# Designing an antibody Fv against a bacterial DUF3010 protein

The target, a DUF3010 domain-containing protein: MKVIAIDIDSSRVIIYAIELLDDGTISNITGDFKSITIKDDYDNSEIREFQSTIHSFFDNLNPTKIAVLKRMTKGKFAASPVSFKLEGLIQCYQNCDVQFVSPLTLNAFYKKNVSTIELQNKYQTNAARLAQYLIS

The starting Fv, with its heavy (HC) and light (LC) variable domains: VH: EVQLVQSGAEVKKPGSSVKVSCKASGYNNMLLFLHWVRQAPGQGLEWIGEINTYYLDTKYNQKFKDRATLTVDKSTSTAYMELSSLRSEDTAVYYCARRGFDYVSRALLVWGQGTLVTVSS VL: DIQMTQSPSSVSASVGDRVTITCKASQSISNYLAWYQQKPGKSPKLLIYKNEPADSGVPSRFSDSGSGTDFTLTISSLQPEDFATYFCQQYYSSTWTFGGGTKVEIK

In silico complex, binder last:
């Protein structure tokens, strides 16, 4: 079972992908595609390149689950508008439905479960937590 | 880490064609926007073209437009560069290369090991 | 096409020397310039793009400067592993072009 977890921080899309093998071992399959950052979301070329890159990553892994961590849409702590534009481009992926998971759901899961995924990069913490939740 | 592994050296006669392969190895096997660059002996680097491995659209240096063909076999995650009507000046090392994920830079981060193509009678 | 003129074509230097390589574009390319290092028999390695090192593994002795048409790569204190050929590349236009290269040789 292969899952892709996504955390969007402003214009930076953070990726963590894992495979749960039949023997119960967890393998990190993210490779070098750990994050992707867009500079100008009003540039059509940049938007098209973002979409083709992230959809190509999904096709290459052929995951059973893809999920994005939800962010606030309104109020003082709302995520930036660009983050929702990038989320929409991710959601357009045709070969696997994209799930949306609230931080509250994730926090509730980790009150009862221990994080077992070792991180190479601190910025992937939320994506890695989501990835472990997806294989539970 | 992703590595790009190319096919072996080739010796060709003038007027023939060559097809060089490039395959991503490592965990994700992802090609993305793949570029082809050549280097004649003792010379600089020359950009041949680019293929978008998701949409399969191509861009070519005008110098090569009529002779170069870039393709991808998605089932094997293998890219190909074919150069037809070979001449002695096409003798070069041919590289495949992939850019990074910083769209502003478009610099070539990951390079294949190179494929020597020798064109001689 | 944007022509990239690189100089010198070669330089002989000793370990510890400061080495400066220049690259001139035939028209403005803003700061859309990359520098590559190539050792004999090896593929090019990206050093610097858009005035920043490619990753944290690039030694701090490598730096560049310039914008518009005139660009410089500097090696502040040459090390034995820096004897290689260096190329500049513009990625401003849709047709990418490279400089002719600068071979840095041991004196």
């Amino acid at each position: 079972m292969k899952v892709i977890a996504i955390d969007i921080d402003s214009s930076r899309v953070i990726i963590y992908a894992i495979e749960l093998l039949d023997d119960g071992t967890i393998s990190n399959i993210t490779g070098d595609f750990k994050s992707i950052t867009i500079k100008d979301d009003y540039d059509n070329s940049e938007i098209r390149e973002f979409q083709s890159t992230i959809h190509s990553f999904f096709d290459n892994l052929n995951p059973t689950k893809i999920a994005v961590l939800k962010r606030m849409t309104k109020g003082k702590f709302a995520a930036s508008p660009v983050s929702f534009k990038l989320e929409g481009l991710i959601q357009c992926y045709q070969n696997c439905d994209v799930q949306f998971v609230s931080p509250l759901t994730l926090n509730a899961f980790y009150k009862k479960n221990v994080s077992t995924i070792e991180l190479q990069n601190k910025y992937q913490t939320n994506a890695a937590r989501l990835a472990q939740y997806l294989i539970s | 880490e992703v590595q790009l592994v190319q096919s072996g050296a080739e010796v060709k006669k003038p007027g023939s064609s060559v097809k060089v392969s490039c395959k991503a190895s490592g965990y994700n096997n992802m090609l993305l926007f793949l570029h082809w660059v050549r280097q004649a002996p003792g010379q600089g680097l020359e950009w041949i073209g680019e293929i978008n491995t998701y949409y399969l659209d191509t861009k070519y240096n005008q110098k090569f437009k009529d002779r170069a063909t870039l393709t991808v076999d998605k089932s094997t995650s293998t890219a190909y560069m074919e150069l037809s009507s070979l001449r002695s000046e096409d003798t070069a090392v041919y590289y495949c290369a992939r850019r990074g994920f910083d769209y502003v830079s478009r610099a070539l981060l990951v390079w294949g090991q190179g494929t020597l193509v020798t064109v001689s009678s | 096409d944007i022509q990239m003129t690189q100089s010198p074509s070669s330089v002989s230097a000793s370990v510890g020397d400061r080495v400066t390589i220049t690259c001139k574009a035939s028209q403005s390319i803003s700061n859309y310039l990359a520098w590559y290092q190539q050792k004999p028999g090896k593929s090019p390695k990206l050093l610097i793009y858009k005035n920043e090192p490619a990753d944290s593994g690039v030694p701090s002795r490598f730096s560049d400067s310039g914008s518009g048409t005139d660009f410089t790569l500097t090696i502040s204190s040459l090390q034995p592993e820096d004897f290689a050929t260096y190329f500049c590349q513009q990625y401003y236009s849709s047709t990418w072009t490279f400089g002719g290269g600068t071979k840095v040789e041991i004196k």

Numbering runs sequentially along each chain, without an antibody numbering scheme. Binder residues are marked HC or LC, and all others belong to the target. The structures and binding effects here are model predictions, so experiments might show something different.

The site spans a target helix running from about S45 to L61, a loop from I29 to F33, and the strand that follows the loop. At the start, HC R98 forms a salt bridge with target D32, while HC R99 and HC R106 pair with E49. CDR-H1 and CDR-H3 touch both loop and helix, and CDR-H2 lies along the helix. Each mutant is made from the baseline, the best design so far, and compared with it.

## CDR-H1 and its neighbouring loops

Would you keep the HC L32I+L56T mutant or drop it?

Result: Keep it; predicted binding improves, and it becomes the baseline. HC L32 rests against target T53, whereas isoleucine, which branches closer to the backbone, meets target S52. HC position 56 has no lasting contact before or after. A better fit against the helix is plausible, but neither edit is tested alone.

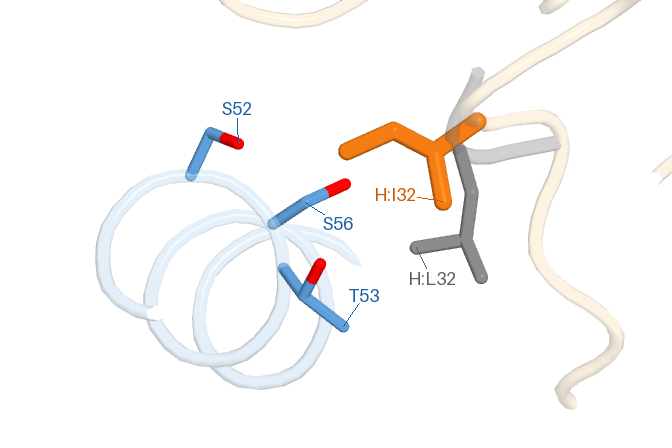
HC L32I, with the old side chain in gray, the new one in orange and target S52, T53 and S56 in blue. In every panel, a dashed line is a polar contact in that particular model; the discussion ignores those that don't recur across predictions.

True or false: would HC N28G+V104N boost affinity for the target?

Result: True, predicted affinity goes up, and both edits join the baseline. HC N28 only grazes target I29 and N60, while glycine lightly touches I29 through D32, F57, N60 and L61. Removing the side chain may let CDR-H1 settle between loop and helix. The other edit trades packing on K39 for a faint contact with T37, and HC Y103 leaves E46. The credit belongs to the pair.

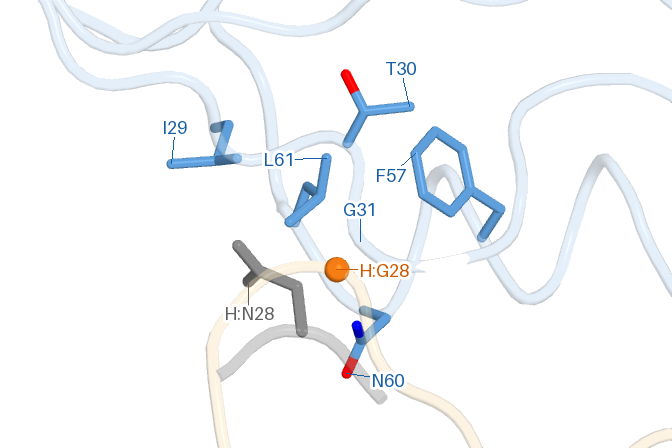
HC N28G beside target I29, T30, G31, F57, N60 and L61.

## The target's strand and loop

How does the HC D102L mutant bind compared with the baseline?

Result: It is predicted to bind far more weakly and is dropped. In CDR-H3, HC D102 lies against target I36 and hydrogen-bonds to the backbone of T37. Leucine cannot make that bond and merely brushes T37. HC Y103 also loses T37, and LC K50 comes near the like-charged K39. This single edit suggests that the strand's backbone needs a polar partner here.

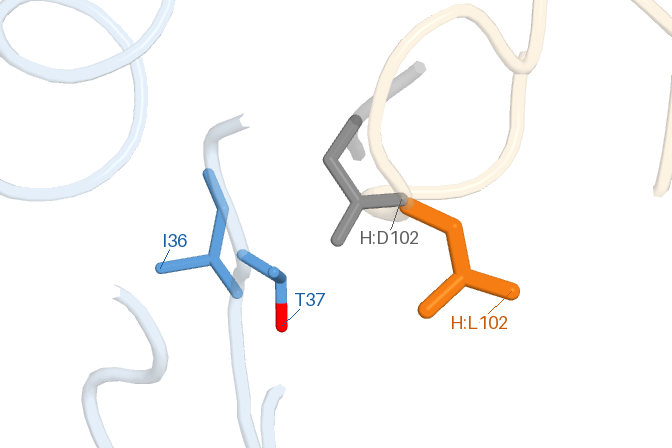
HC D102L beside target I36 and T37.

Is HC Y27R+D57T a mutant to keep or to drop?

Result: Either way; predicted binding hardly shifts, so the baseline stays. HC R27 retains the tyrosine's contact with target I29 and adds a salt bridge to E19, but it also approaches the positive K2. Attraction and repulsion may cancel. In CDR-H2, HC D57T removes only a glancing contact with R48.

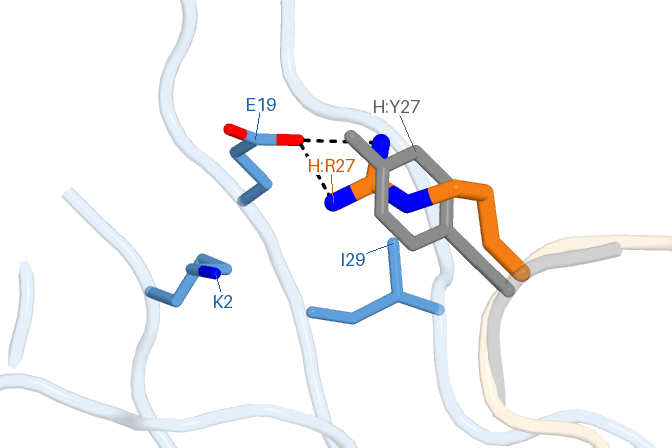
HC Y27R with target K2, E19 and I29.

True or false: would HC D57Q+F101M raise affinity?

Result: False; predicted affinity falls sharply, and neither edit is kept. In the baseline, the ring of HC F101 sits against target D32, F33 and T53, while HC D57 just reaches R48. The mutant cannot be placed reliably on the target, so its contacts are unknown. Replacing a rigid, well-packed ring with flexible methionine is the likelier cause, though that is an inference.

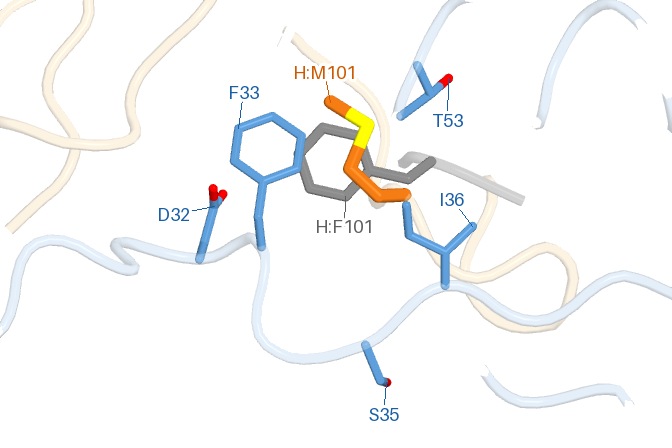
HC F101M among target D32, F33, S35, I36 and T53.

How does HC N29S+N104H compare with the baseline in binding?

Result: It is expected to bind about as well, and the baseline is unchanged. HC position 29 bonds to target N60 through its backbone, which serine does too. Where HC N104 skims T37, histidine leans on K39 and hydrogen-bonds to E46. However, HC D102 loses I36, and HC Y103 moves from T37 and I38 to S45 and E46, so gains and losses may balance.

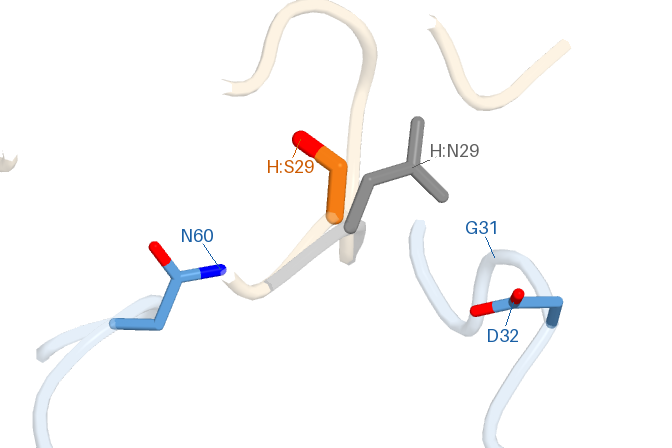
HC N29S near target G31, D32 and N60.

Would you keep or drop HC Y27M + LC T95P?

Result: Keep it; computed binding improves, making this the baseline. HC M27 holds the tyrosine's contact with target I29 and also reaches L61, and a flexible nonpolar chain may suit these aliphatic partners. HC N29 gains a hydrogen bond to the backbone of D32. LC position 95, in CDR-L3, has no stable target contact in either form, although proline could act indirectly through loop shape.

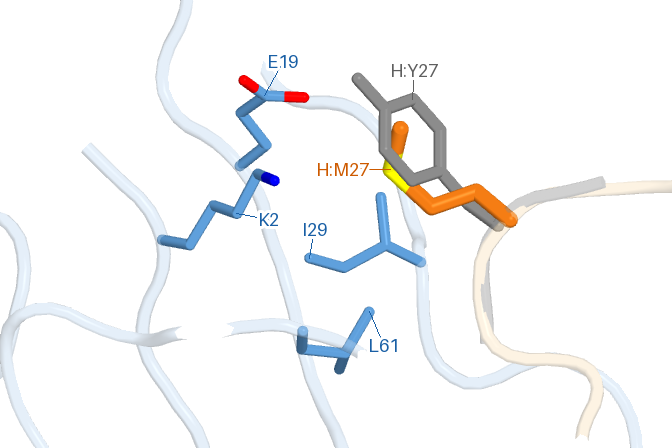
HC Y27M with target K2, E19, I29 and L61.

## CDR-H1 and the arginines of CDR-H3

True or false: would HC F33L+R98Y strengthen binding?

Result: False; modelled affinity drops steeply, and the baseline stands. Tyrosine cannot replace the salt bridge from HC R98 to target D32 and finds no lasting partner. HC L33 keeps the phenylalanine's contact with E49 but loses target T53. The binder shifts, and HC V2 and HC N29 also let go of D32. The lost charge pair may unseat this region, although the smaller side chain at HC position 33 could contribute.

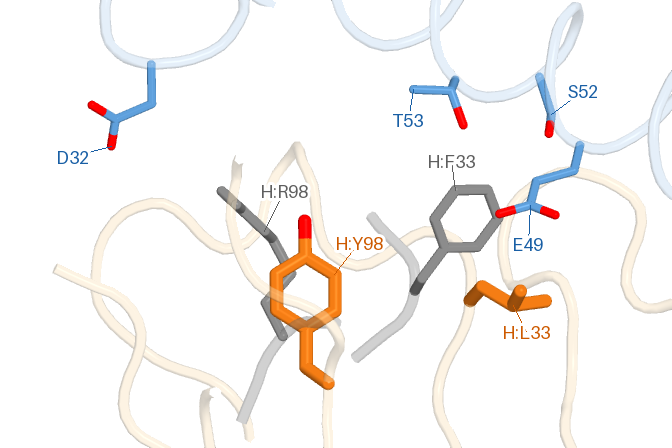
HC F33L+R98Y with target D32, E49, S52 and T53.

How would you describe the binding of HC G28L+R106H relative to the baseline?

Result: It is predicted to be much weaker, so the mutant is discarded. HC G28 lies close to both the target's loop and the end of its helix, and HC R106 forms a salt bridge with E49. No trustworthy arrangement emerges for the mutant. Leucine may crowd a tight space, and histidine, shorter and mostly neutral, is probably a poor partner for E49.

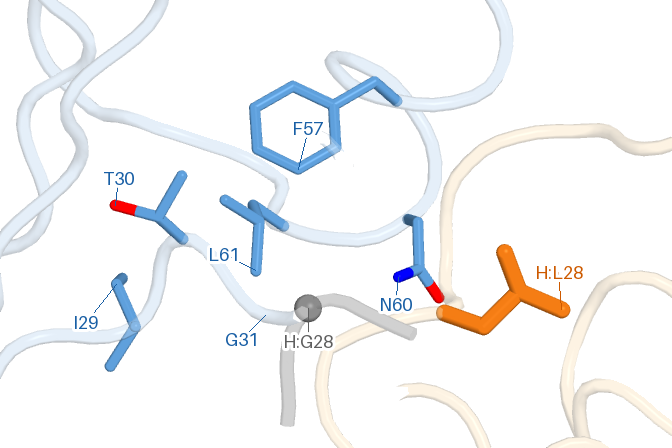
HC G28L, overlaid on the earlier design's pose, with target I29, T30, G31, F57, N60 and L61.

## Along the target's helix

Should the HC N52S mutant be kept or dropped?

Result: Keep it; predicted binding improves, and the edit enters the baseline. HC N52 hydrogen-bonds to target S52, whereas the shorter serine has no persistent contact. Its CDR-H2 neighbour HC T53 takes over the bond, while HC M30 gains target N60 and HC I32 gains target S56. Some contacts go, including the backbone bond from HC N29 to N60. The benefit appears indirect, with a smaller residue letting its neighbours fit the helix better.

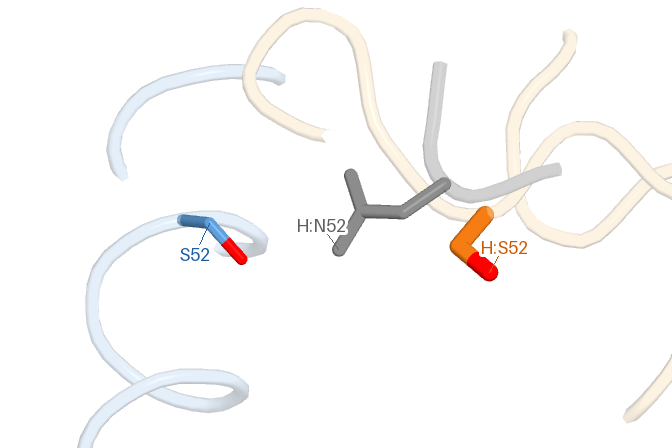
HC N52S opposite target S52.

True or false: would HC M30I+N104D increase affinity?

Result: False; computed affinity goes down, and the edits are left behind. HC M30 touches target F33, F57 and N60, but the shorter isoleucine misses F33. HC D104 turns a faint contact with K39 into a salt bridge, yet HC T53 loses its bond to target S52 and HC I32 leaves S56. The new charge pair apparently cannot make up for these losses.

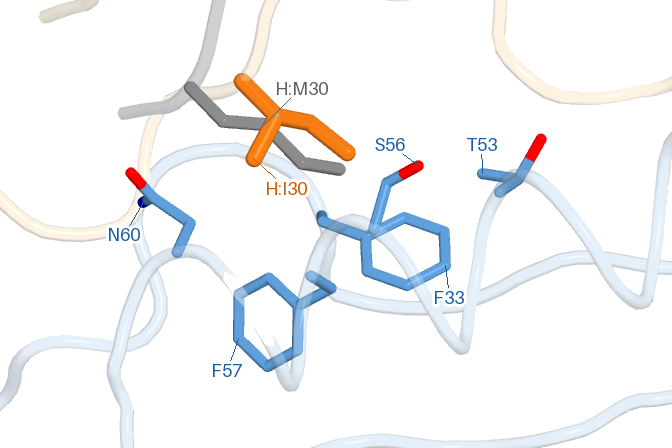
HC M30I among target F33, T53, S56, F57 and N60.

How does the HC F33A+Y54W mutant bind next to the baseline?

Result: It is modelled to bind far more weakly and is rejected. HC F33 covers target E49 and T53, while alanine scarcely reaches E49. HC Y54 lies across S56, D59 and N60, bonding to S56 through its backbone and also to N60. Tryptophan instead rests on target S52, and the binder shifts. Either the lost ring or the bulkier one could disturb the fit along the helix.

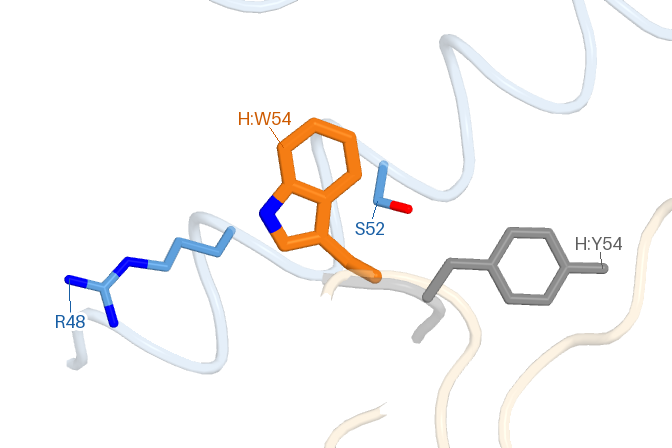
HC Y54W near target R48 and S52, with the old binder overlaid on the new pose.

Would you carry HC R99N+Y103T forward or drop it?

Result: Drop it; predicted binding suffers badly. Neutral, short HC N99 loses the arginine's salt bridge to target E49. HC Y103 lies on S45, E46 and E49, whereas threonine, in a shifted complex, touches I36, I38, E46 and F50 and hydrogen-bonds to E46 and the T37 backbone. Both edits withdraw from E49, which may matter more than all the new contacts.

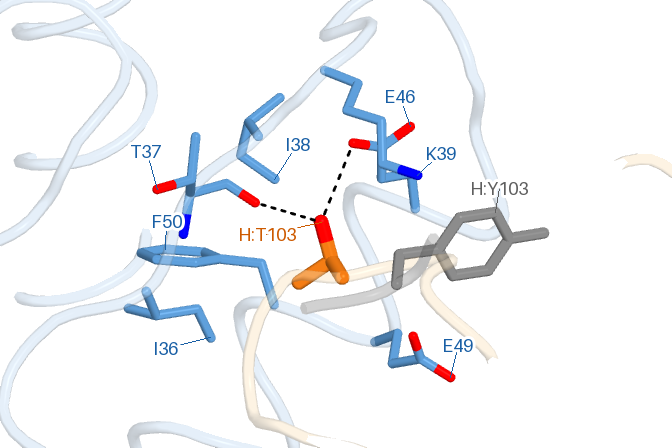
HC Y103T with target I36, T37, I38, E46, E49 and F50.

## The helix and the loops beside it

True or false: would HC M27Y+G28N boost affinity?

Result: False; predicted affinity falls a long way, and the baseline holds. Both edits restore starting residues. HC Y27 meets target I29 as methionine does, and HC N28 presses on I29 and L61, which glycine only brushes. Farther off, HC I32 loses S56 and HC T53 loses target S52. The local contacts do not explain so large a loss, but added bulk may lever the binder away from the helix.

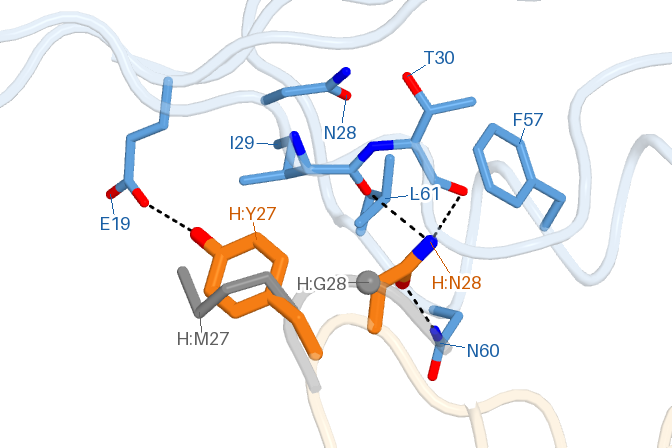
HC M27Y+G28N with target E19, N28, I29, T30, F57, N60 and L61.

How does binding of HC F33Y+Y54I compare with that of the baseline?

Result: It is expected to be weaker, so the mutant is set aside. HC Y33 stays on target E49 and replaces packing on target T53 with a hydrogen bond. HC I54 touches target S52 and T53, giving up the tyrosine's contacts with S56, D59 and N60. Both replacements of HC Y54 lose that network, which suggests it matters, though each comes with an edit at HC position 33.

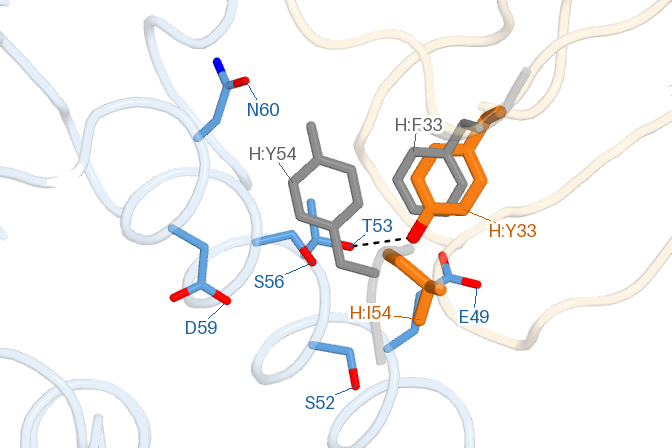
HC F33Y+Y54I along target E49, S52, T53, S56, D59 and N60.

Would you keep HC Y103D + LC K50N or drop it?

Result: Drop it; computed binding suffers greatly. In the baseline, HC Y103 rests on target S45, E46 and E49, and LC K50 sits near the positive K39. The mutant's placement is too uncertain to give contacts. Aspartate would bring a negative charge toward the glutamates while removing the ring, which probably outweighs any relief from neutralizing LC K50.

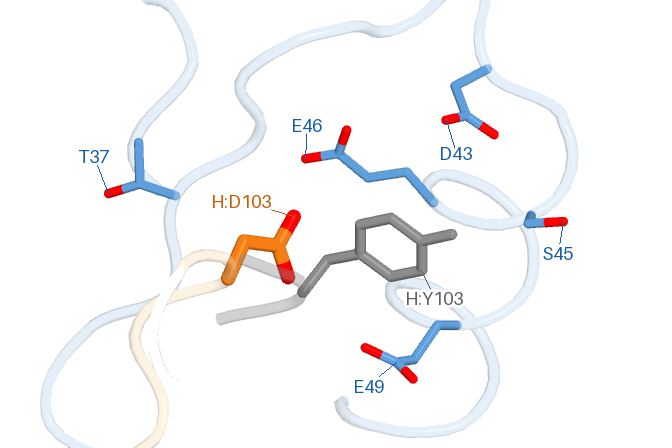
HC Y103D, overlaid on the earlier design's pose, with target T37, D43, S45, E46 and E49.

## The whole interface

The best design carries HC Y27M+N28G+L32I+N52S+L56T+V104N and LC T95P, and it is predicted to bind far better than the start.

Its sequence: VH: EVQLVQSGAEVKKPGSSVKVSCKASGMGNMLIFLHWVRQAPGQGLEWIGEISTYYTDTKYNQKFKDRATLTVDKSTSTAYMELSSLRSEDTAVYYCARRGFDYNSRALLVWGQGTLVTVSS VL: DIQMTQSPSSVSASVGDRVTITCKASQSISNYLAWYQQKPGKSPKLLIYKNEPADSGVPSRFSDSGSGTDFTLTISSLQPEDFATYFCQQYYSSPWTFGGGTKVEIK

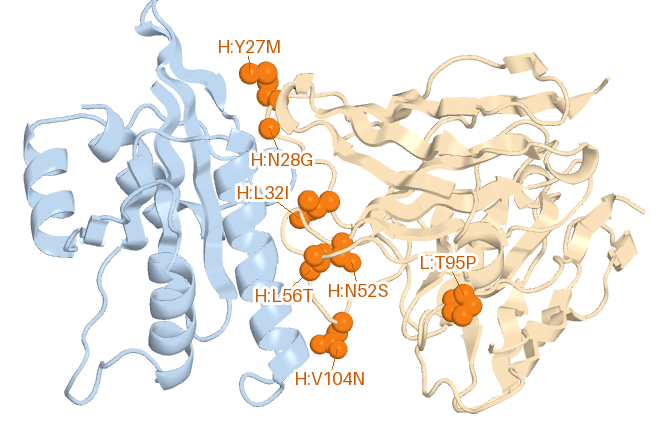
The final complex, with the target in pale blue, the binder in pale orange and side chains that differ from the start as orange spheres.

The predictions favor an interface carried by the heavy chain, although most of the evidence comes from paired edits. In CDR-H3, they favor positive HC R98 facing target D32, and HC R99 facing E49, with HC R106 also retained. Aromatic HC F101 and HC Y103 cover the loop and helix, and HC D102 supplies a hydrogen-bond acceptor for the backbone of T37.

In CDR-H1, they favor flexible nonpolar side chains at HC positions 27 and 30, glycine at HC 28, isoleucine at HC 32 and phenylalanine at HC 33. In CDR-H2, they favor a small serine at HC 52, with HC T53, HC Y54 and HC Y55 packing against the helix and hydrogen-bonding to it.

They disfavor bulk at HC 28, a nonpolar residue at HC 102, an acid at HC 103 and removal of the arginines. An added salt bridge or hydrogen bond is not enough to improve predicted binding when it sits beside a like charge or costs the binder its fit along the helix.